# Reading an antibody interface on a NUDIX domain protein

A glutamate on a helix, with an aspartate on a nearby loop, gives this site on a NUDIX domain-containing protein from Actinomycetes a distinctly acidic patch. The binder is an antibody Fv, with residues numbered sequentially along each chain. All the structures here are models, so every effect on binding is a prediction rather than a measurement.

Target sequence: MSTPRIREAARAIVLDETDRVLLLRYDEGDGVFWATPGGALDPGEDHLAAARRELAEELGVIDVELGPKVATRSKEHLIQGKITQQIESYFICARKARELFGGGSSPQARS

Starting design: VH: QVQLVQSGAEVKKPGASVKVSCKASGYTFTRHQIHWVRQAPGQGLEWMGYIIPKVSEPKYNEKFKGKATMTSDTSASTAYMELSSLRSDDTAVYYCARIERGAFSFPYWGQGTTVTVSS VL: DIVMTQSPSTLSASVGDRVTITCKASQSINDYLAWYQQKPGKAPKLLISDTSSLQSGVPSRFSGSGSGTEFTLTISSLQPDDFATYFCQQDYDSPRTFGQGTKLEIK

In silico complex, binder last:
């Protein structure tokens, strides 16, 4: 019996002018789901760096000020026979969705 | 199916520069990091860094800062790595590799580009 | 940087043998360890991720185990296609680092 594997993730909360949360539409494998921009930390990466990197990778947004951390979510799930505890940290984006996507990107989804 | 196709072998003199390309197909180019790994003759593998293709933003192994410049061109689905001020110890095979999102290891590799630096 | 040390550097074996290759990390890397196979003139091929998770299409005679600082790759019954060089890689910290390689040769 091994200790559950820890997988850390960082996500960004981007709000519109009415404080609605930006979600991205993911169509991966056998279903569609919606989630905040984000994902797992790369090796040696801290949470803020990960959130910024995910914004760059998913949305093409760089030089974004993030903070403070406003939530943590923890759950376990099974990945390839290994019980994994996924710990997600959520960081509020200082800029609103409209300010980030002035180039015509959809504020609801990028995938 | 995912493919990474690299530019051909290069022979360069010391002090020159070389730019290696890595053209991707079979997936959405902007959604996955492209990593670069080198292998000197008869030696092991060294991770050099990666590029975030959507914004052409790199992260380098500190050892290769100032030597390597990593960029991308999303319209061509191609990542590039330029090596500057070449020396004989830059002689190696240079690979591009792709990570799965959320994973840490490399299931996809280019065929490699041999760069030879000789006087 | 995390140093990955493989042993042995060269291993001679016959078809049908059970082969074990060891990888030691200079600090704990939990289970963030991958194994690659490389044949001359070819790119590395990912065999195992996360210490023991076999990649799709990799024969079941390959297995990985370990945790913390010590890891093993085992080939339960060596086949002609398995003669190659094997590398471990840690994915725990930046920069990612590889072991120096183990060349598996026909006896």
């Amino acid at each position: 019996m091994s200790t559950p594997r820890i997988r850390e993730a960082a996500r960004a909360i981007v709000l519109d002018e009415t404080d609605r949360v930006l979600l991205l539409r993911y169509d991966e494998g056998d279903g569609v789901f919606w989630a905040t921009p984000g994902g797992a930390l790369d090796p040696g990466e801290d949470h803020l760096a990960a959130a910024r990197r995910e914004l760059a990778e998913e949305l093409g947004v760089i030089d974004v000020e993030l903070g403070p951390k406003v939530a943590t979510r923890s759950k376990e799930h099974l990945i390839q026979g290994k019980i994994t505890q996924q710990i997600e940290s959520y960081f509020i984006c200082a800029r609103k969705a409209r300010e980030l996507f002035g180039g015509g990107s959809s504020p609801q989804a990028r995938s | 199916q995912v493919q990474l196709v690299q530019s051909g072998a290069e022979v360069k003199k010391p002090g020159a520069s070389v730019k290696v390309s890595c053209k991707a197909s079979g997936y959405t180019f902007t959604r996955h990091q492209i990593h670069w790994v080198r292998q000197a003759p008869g030696q092991g593998l060294e991770w050099m860094g990666y590029i975030i293709p959507k914004v052409s933003e790199p992260k380098y192994n500190e050892k290769f800062k100032g030597k390597a410049t990593m960029t991308s061109d999303t319209s061509a689905s191609t990542a590039y790595m330029e090596l500057s001020s070449l020396r004989s110890d830059d002689t190696a095979v240079y690979y591009c590799a792709r990570i799965e999102r959320g994973a840490f290891s490399f299931p996809y590799w280019g065929q490699g580009t041999t760069v030879t630096v000789s006087s | 940087d995390i140093v990955m040390t493989q042993s042995p550097s060269t291993l001679s074996a016959s078809v049908g043998d059970r082969v074990t290759i060891t990888c030691k990390a200079s600090q704990s890397i939990n289970d963030y360890l991958a194994w690659y196979q490389q044949k001359p003139g070819k790119a590395p091929k990912l065999l195992i991720s996360d210490t023991s998770s076999l990649q799709s299409g990799v024969p079941s005679r390959f297995s990985g185990s370990g945790s913390g600082t010590e890891f093993t790759l085992t080939i339960s019954s060596l086949q002609p296609d398995d003669f190659a060089t094997y590398f471990c890689q840690q994915d725990y910290d930046s920069p990612r680092t590889f072991g120096q390689g183990t060349k598996l040769e026909i006896k």

Binder residues are marked heavy or light. Each variant is made from the baseline, the best design so far, and compared with it.

## The helix and the edges of the site

Heavy Ile52 in CDR-H2 rests against the helix at target Glu57, so what happens when I52L rearranges the same atoms? Computed binding goes down sharply, and the variant has no reliable bound position. Both residues are hydrophobic and equal in size, which suggests that the fit depends on where the side chain branches.

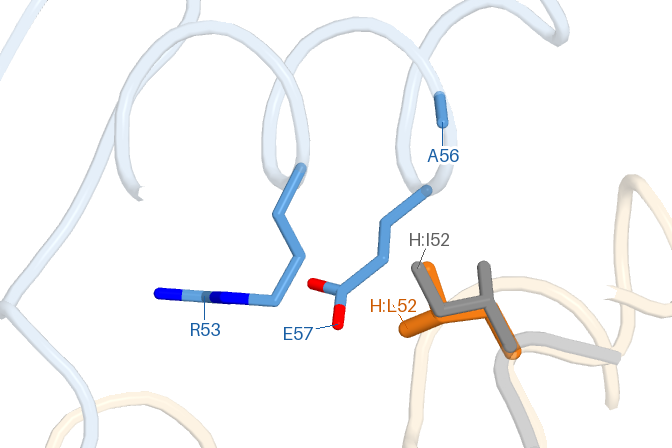
Heavy I52L beside target Arg53, Ala56 and Glu57, with the old side chain in gray, the new one in orange and target residues in blue. These views use one predicted model apiece and draw its polar contacts as dashes; only those that persist from model to model count as bonds in the text.

What about heavy I34M + light S52D, where the isoleucine has no lasting target contact and the serine only brushes target Lys82? This variant outperforms in silico and becomes the baseline. Light Asp52 forms a salt bridge with that lysine, while heavy Met34 still has no steady partner on the target. The new charge pair is the likelier explanation, though neither change is tested alone.

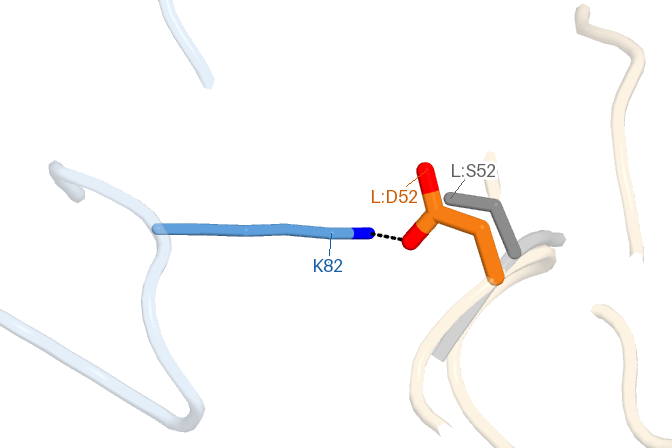
Light S52D beside target Lys82.

Light Ser94 in CDR-L3 grazes target Pro43 and Gly44; how does the longer, positive side chain of S94K fare? It makes a poorer predicted binder, so serine stays. The lysine grazes the same residues, and the contacts do not explain the loss.

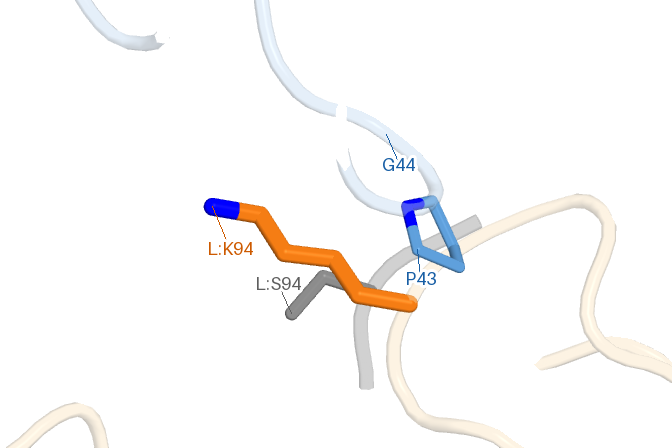
Light S94K beside target Pro43 and Gly44.

## Around the acidic patch and its loop

In CDR-H1, heavy Arg31 lightly meets target Arg110 and Ser111, while heavy Gln33 hydrogen-bonds to target Asp42 and Glu57. What follows from placing rings at both positions with heavy R31H + Q33Y? The variant ranks far worse, and no dependable complex emerges. A rigid tyrosine may be unable to link the two acids as glutamine does, but the histidine could also contribute.

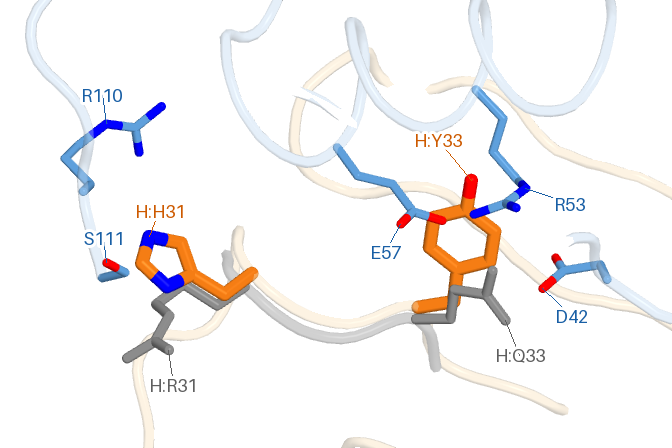
Heavy R31H + Q33Y overlaid on the baseline's pose, with target Asp42, Arg53, Glu57, Arg110 and Ser111.

Light Tyr92 shares a backbone-to-backbone hydrogen bond with target Gly44, so does removing its hydroxyl with Y92F matter? Computed binding stays about level, and the baseline keeps tyrosine. Phenylalanine makes the same bond, probably because main-chain atoms can pair with or without a hydroxyl on the ring.

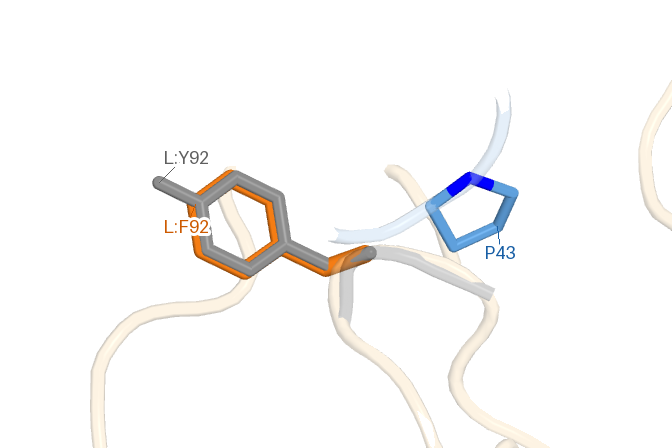
Light Y92F beside target Pro43.

How does heavy Q33E + light S53T do, given that the glutamine bonds to target Asp42 and Glu57 and the serine now just skims target Gln80 and Lys82? It underperforms badly in silico, leaving the binder's placement uncertain. Glutamate has nearly the shape of glutamine but trades a hydrogen-bond donor for a negative charge. Repulsion from the two acids is plausible, although the threonine's share is unknown.

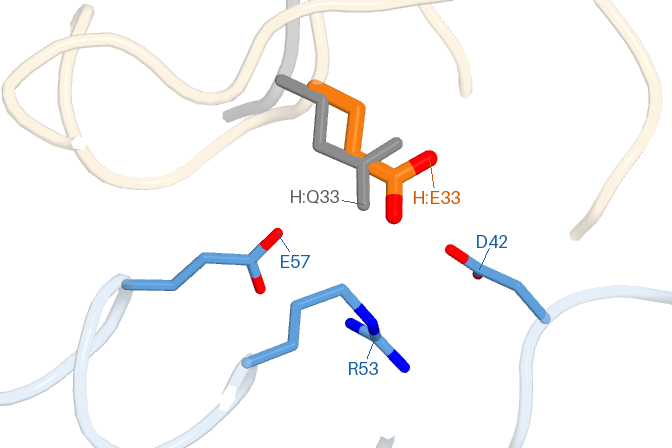
Heavy Q33E beside target Asp42, Arg53 and Glu57.

Heavy Thr30 only just reaches target Glu57; what does a positive charge do here, in T30R? The result is a much poorer predicted binder with no trustworthy bound arrangement. The threonine's faint contact does not explain so large a loss. Arginine may crowd the interface or disturb the shape of CDR-H1, despite the opposite charge nearby.

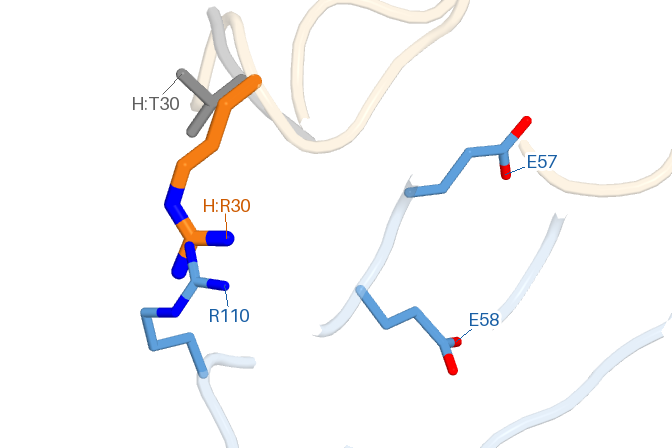
Heavy T30R overlaid on the baseline's pose, with target Glu57, Glu58 and Arg110.

What if heavy Q33G removes the side chain that links target Asp42 and Glu57? Computed binding drops steeply, and the modeled complex is too uncertain to read. This change comes alone, so the position itself clearly matters. Glycine has nothing with which to reach the acids, and it may also loosen the backbone.

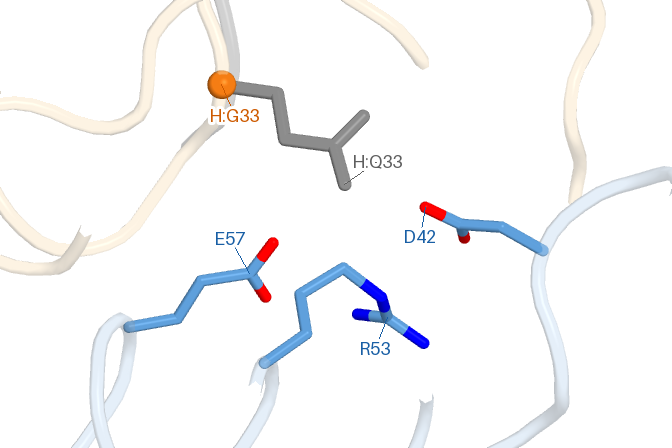
Heavy Q33G overlaid on the baseline's pose, with target Asp42, Arg53 and Glu57.

Heavy Gln33 holds target Asp42 and Glu57, and light Asp52 pairs with target Lys82. Where does heavy Q33Y + light D52F rank, with both made aromatic? Far worse than the baseline, and without a convincing bound structure. Phenylalanine cannot keep the salt bridge, and tyrosine may suit the acidic patch poorly, but the two effects cannot be separated.

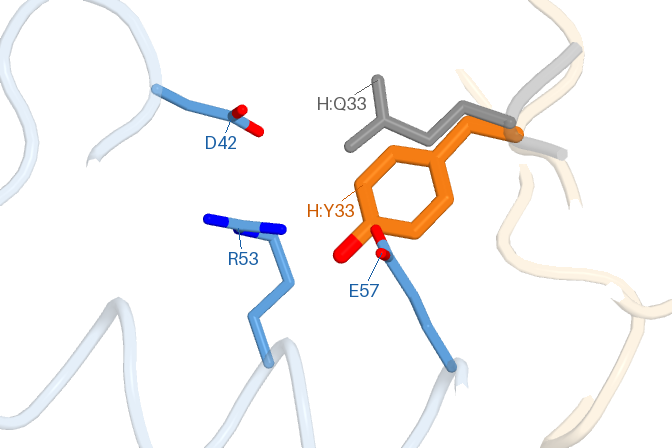
Heavy Q33Y overlaid on the baseline's pose, with target Asp42, Arg53 and Glu57.

What does heavy Q33R do, replacing the neutral amide bonded to target Asp42 and Glu57 with a longer, positive group? Computed binding goes up, and this variant is the new baseline. Heavy Arg33 forms salt bridges with both acids and lies against target Arg53 and Glu57. Pairing with the acids appears to outweigh the cost of bringing two arginines close together.

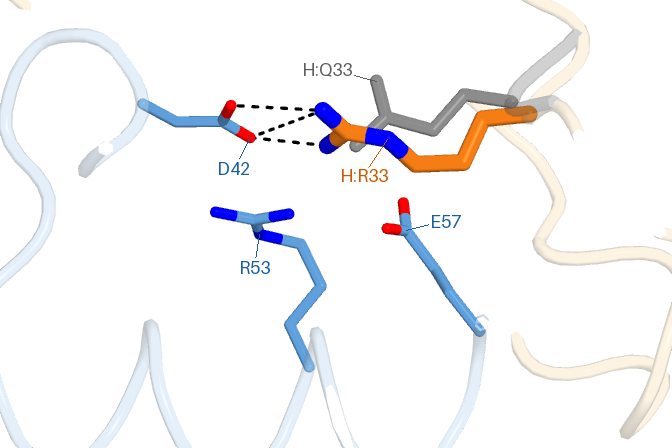
Heavy Q33R beside target Asp42, Arg53 and Glu57.

## The helix and its flanking loops

Heavy Lys54 lies along target Glu58, Leu59 and Gly60, while light Tyr92 bonds through its backbone to target Gly44. How does heavy K54Q + light Y92F compare? It ranks about the same, and neither change is kept. Heavy Gln54 settles against target Glu57 and Gly60, and light Phe92 retains the backbone bond. The lysine's charge therefore seems to add little at the end of the helix.

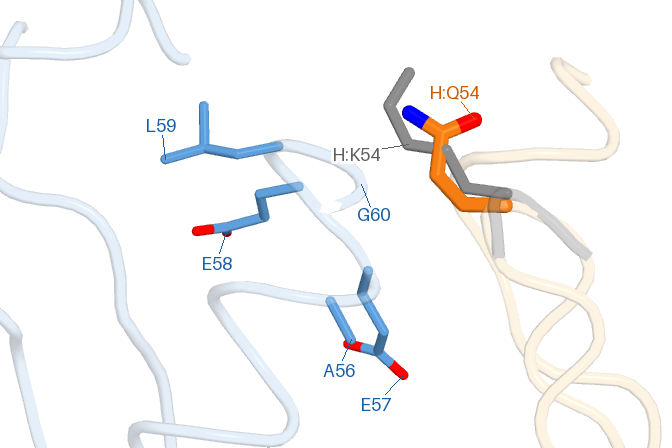
Heavy K54Q beside target Ala56, Glu57, Glu58, Leu59 and Gly60.

Light Ser49, a framework residue, makes glancing contact with target Gln80; does the hydrophobic change S49L shift anything? Predicted binding is essentially unchanged, so serine remains. Leucine finds no consistent contact with the target, which suggests that its extra surface goes unused.

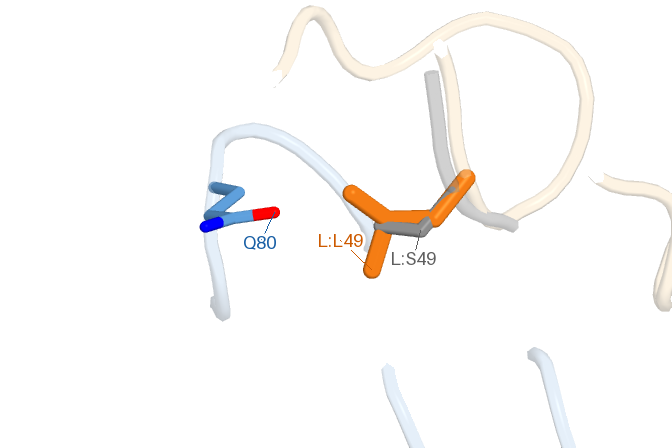
Light S49L beside target Gln80.

Heavy Arg33 bridges target Asp42 and Glu57 and leans on target Arg53, so what happens with the short amide of R33N? The variant underperforms by a wide margin in silico and cannot be placed reliably, so arginine stays. Asparagine carries the same amide as glutamine on a chain one carbon shorter. Taken together, the variants suggest that this position needs both hydrogen-bond donors and a long, flexible reach.

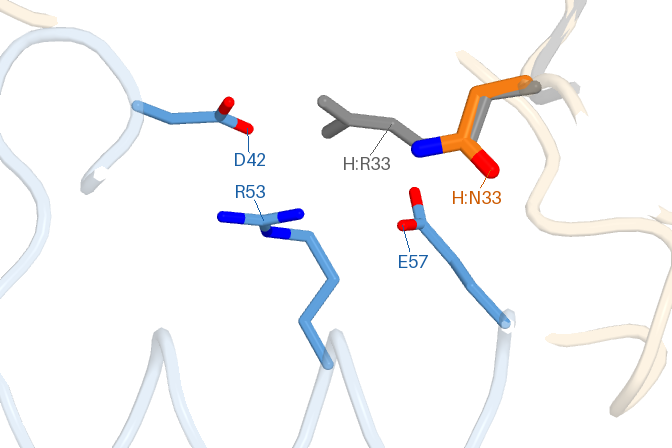
Heavy R33N overlaid on the baseline's pose, with target Asp42, Arg53 and Glu57.

## CDR-H3 and the light-chain side

Heavy Arg31 has no persistent target contact in this baseline, and heavy Ala103 scarcely meets target Arg7. What comes of heavy R31K + A103E? Computed binding holds roughly steady, and the baseline stands. Heavy Lys31 remains unengaged, while heavy Glu103 only brushes target Arg7. The opposite charges form no salt bridge, which may be why nothing is gained.

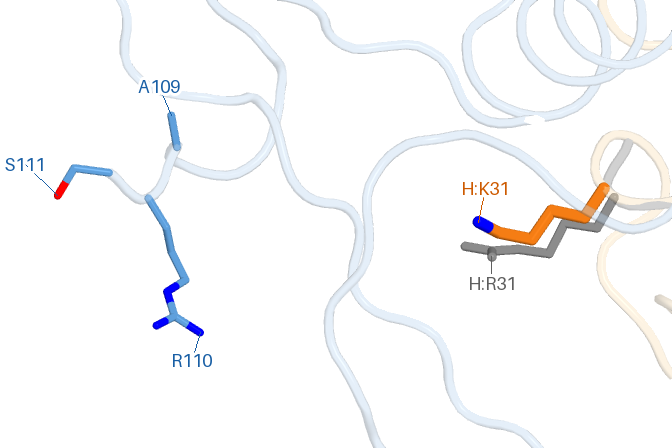
Heavy R31K beside target Ala109, Arg110 and Ser111.

Heavy Phe104 sits against target Pro43, and light Ser53 skims target Gln80 and Lys82; how does heavy F104H + light S53R fare? It is a better predicted binder, and both changes carry forward. Heavy His104 keeps the proline contact and adds a hydrogen bond to the backbone of target Leu41, while light Arg53 rests on target Ile79.

Other contacts shift too. Heavy Arg101 now meets target Tyr26, and target Arg7 gains a salt bridge from light Asp31 and packing from light Tyr32. In exchange, light Tyr32 loses its bond to the backbone of target Ile6, and light Asp50 loses its salt bridge with target Arg5 and its backbone bond to target Lys82. The gain could come from either change or from this wider adjustment.

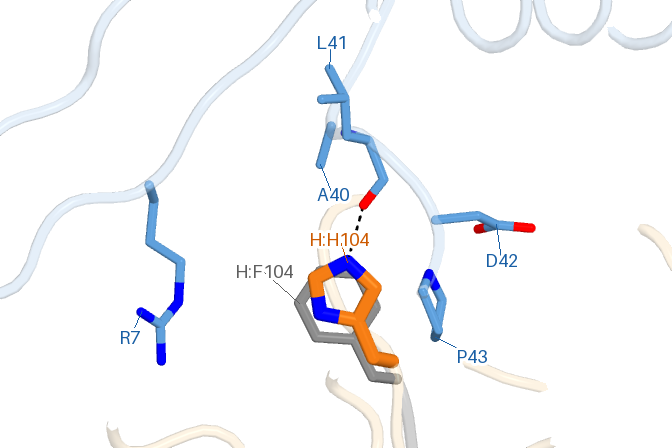
Heavy F104H beside target Arg7, Ala40, Leu41, Asp42 and Pro43.

Light Leu54 hydrogen-bonds through its backbone to target Gln80, so what is the effect of the smaller, polar side chain in L54T? The variant roughly ties with the baseline in silico and is not kept. Threonine preserves the bond, presumably because the contact belongs to the main chain.

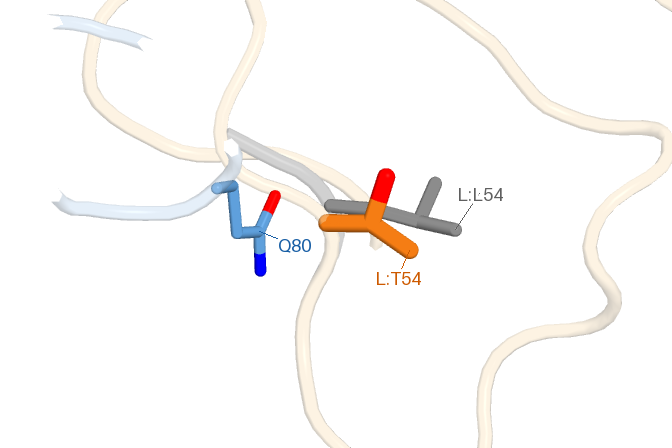
Light L54T beside target Gln80.

## The whole interface

The best design overall carries heavy Q33R + I34M + F104H and light S52D + S53R. It ranks far better than the start, and its interface is predicted with confidence.

Final design: VH: QVQLVQSGAEVKKPGASVKVSCKASGYTFTRHRMHWVRQAPGQGLEWMGYIIPKVSEPKYNEKFKGKATMTSDTSASTAYMELSSLRSDDTAVYYCARIERGAHSFPYWGQGTTVTVSS VL: DIVMTQSPSTLSASVGDRVTITCKASQSINDYLAWYQQKPGKAPKLLISDTDRLQSGVPSRFSGSGSGTEFTLTISSLQPDDFATYFCQQDYDSPRTFGQGTKLEIK

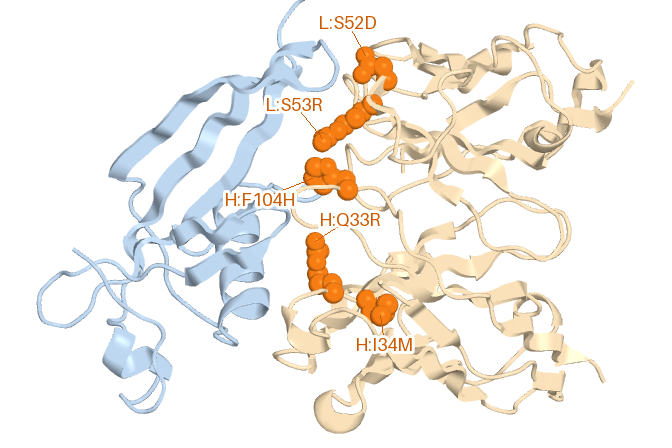
The final complex, with the target in pale blue, the binder in pale orange and side chains that differ from the start as orange spheres.

The predictions favor a long, flexible hydrogen-bond donor at heavy position 33, with arginine the best of those tried against target Asp42 and Glu57. Beside it they favor isoleucine at heavy position 52, fitted against target Ala56 and Glu57. Heavy Val55 extends that packing and heavy Arg101 pairs with target Glu28 and Glu58, though neither is varied here.

On the light-chain side the charges reverse: light Asp31, Asp50 and Asp52 meet the basic group of target Arg5, Arg7 and Lys82. The predictions also favor a ring that can hydrogen-bond at heavy position 104, together with arginine at light position 53. Support for those two, as for light Asp52, comes from paired changes. Light positions 54 and 92 bond through their backbones and tolerate the replacements tried.

The changes to avoid, by these predictions, are short side chains at heavy position 33, and probably acidic or aromatic ones too, along with leucine at heavy position 52, arginine at heavy position 30 and lysine at light position 94. An opposite charge nearby is not enough by itself, and the models favor side chains with the length and shape to meet their partners.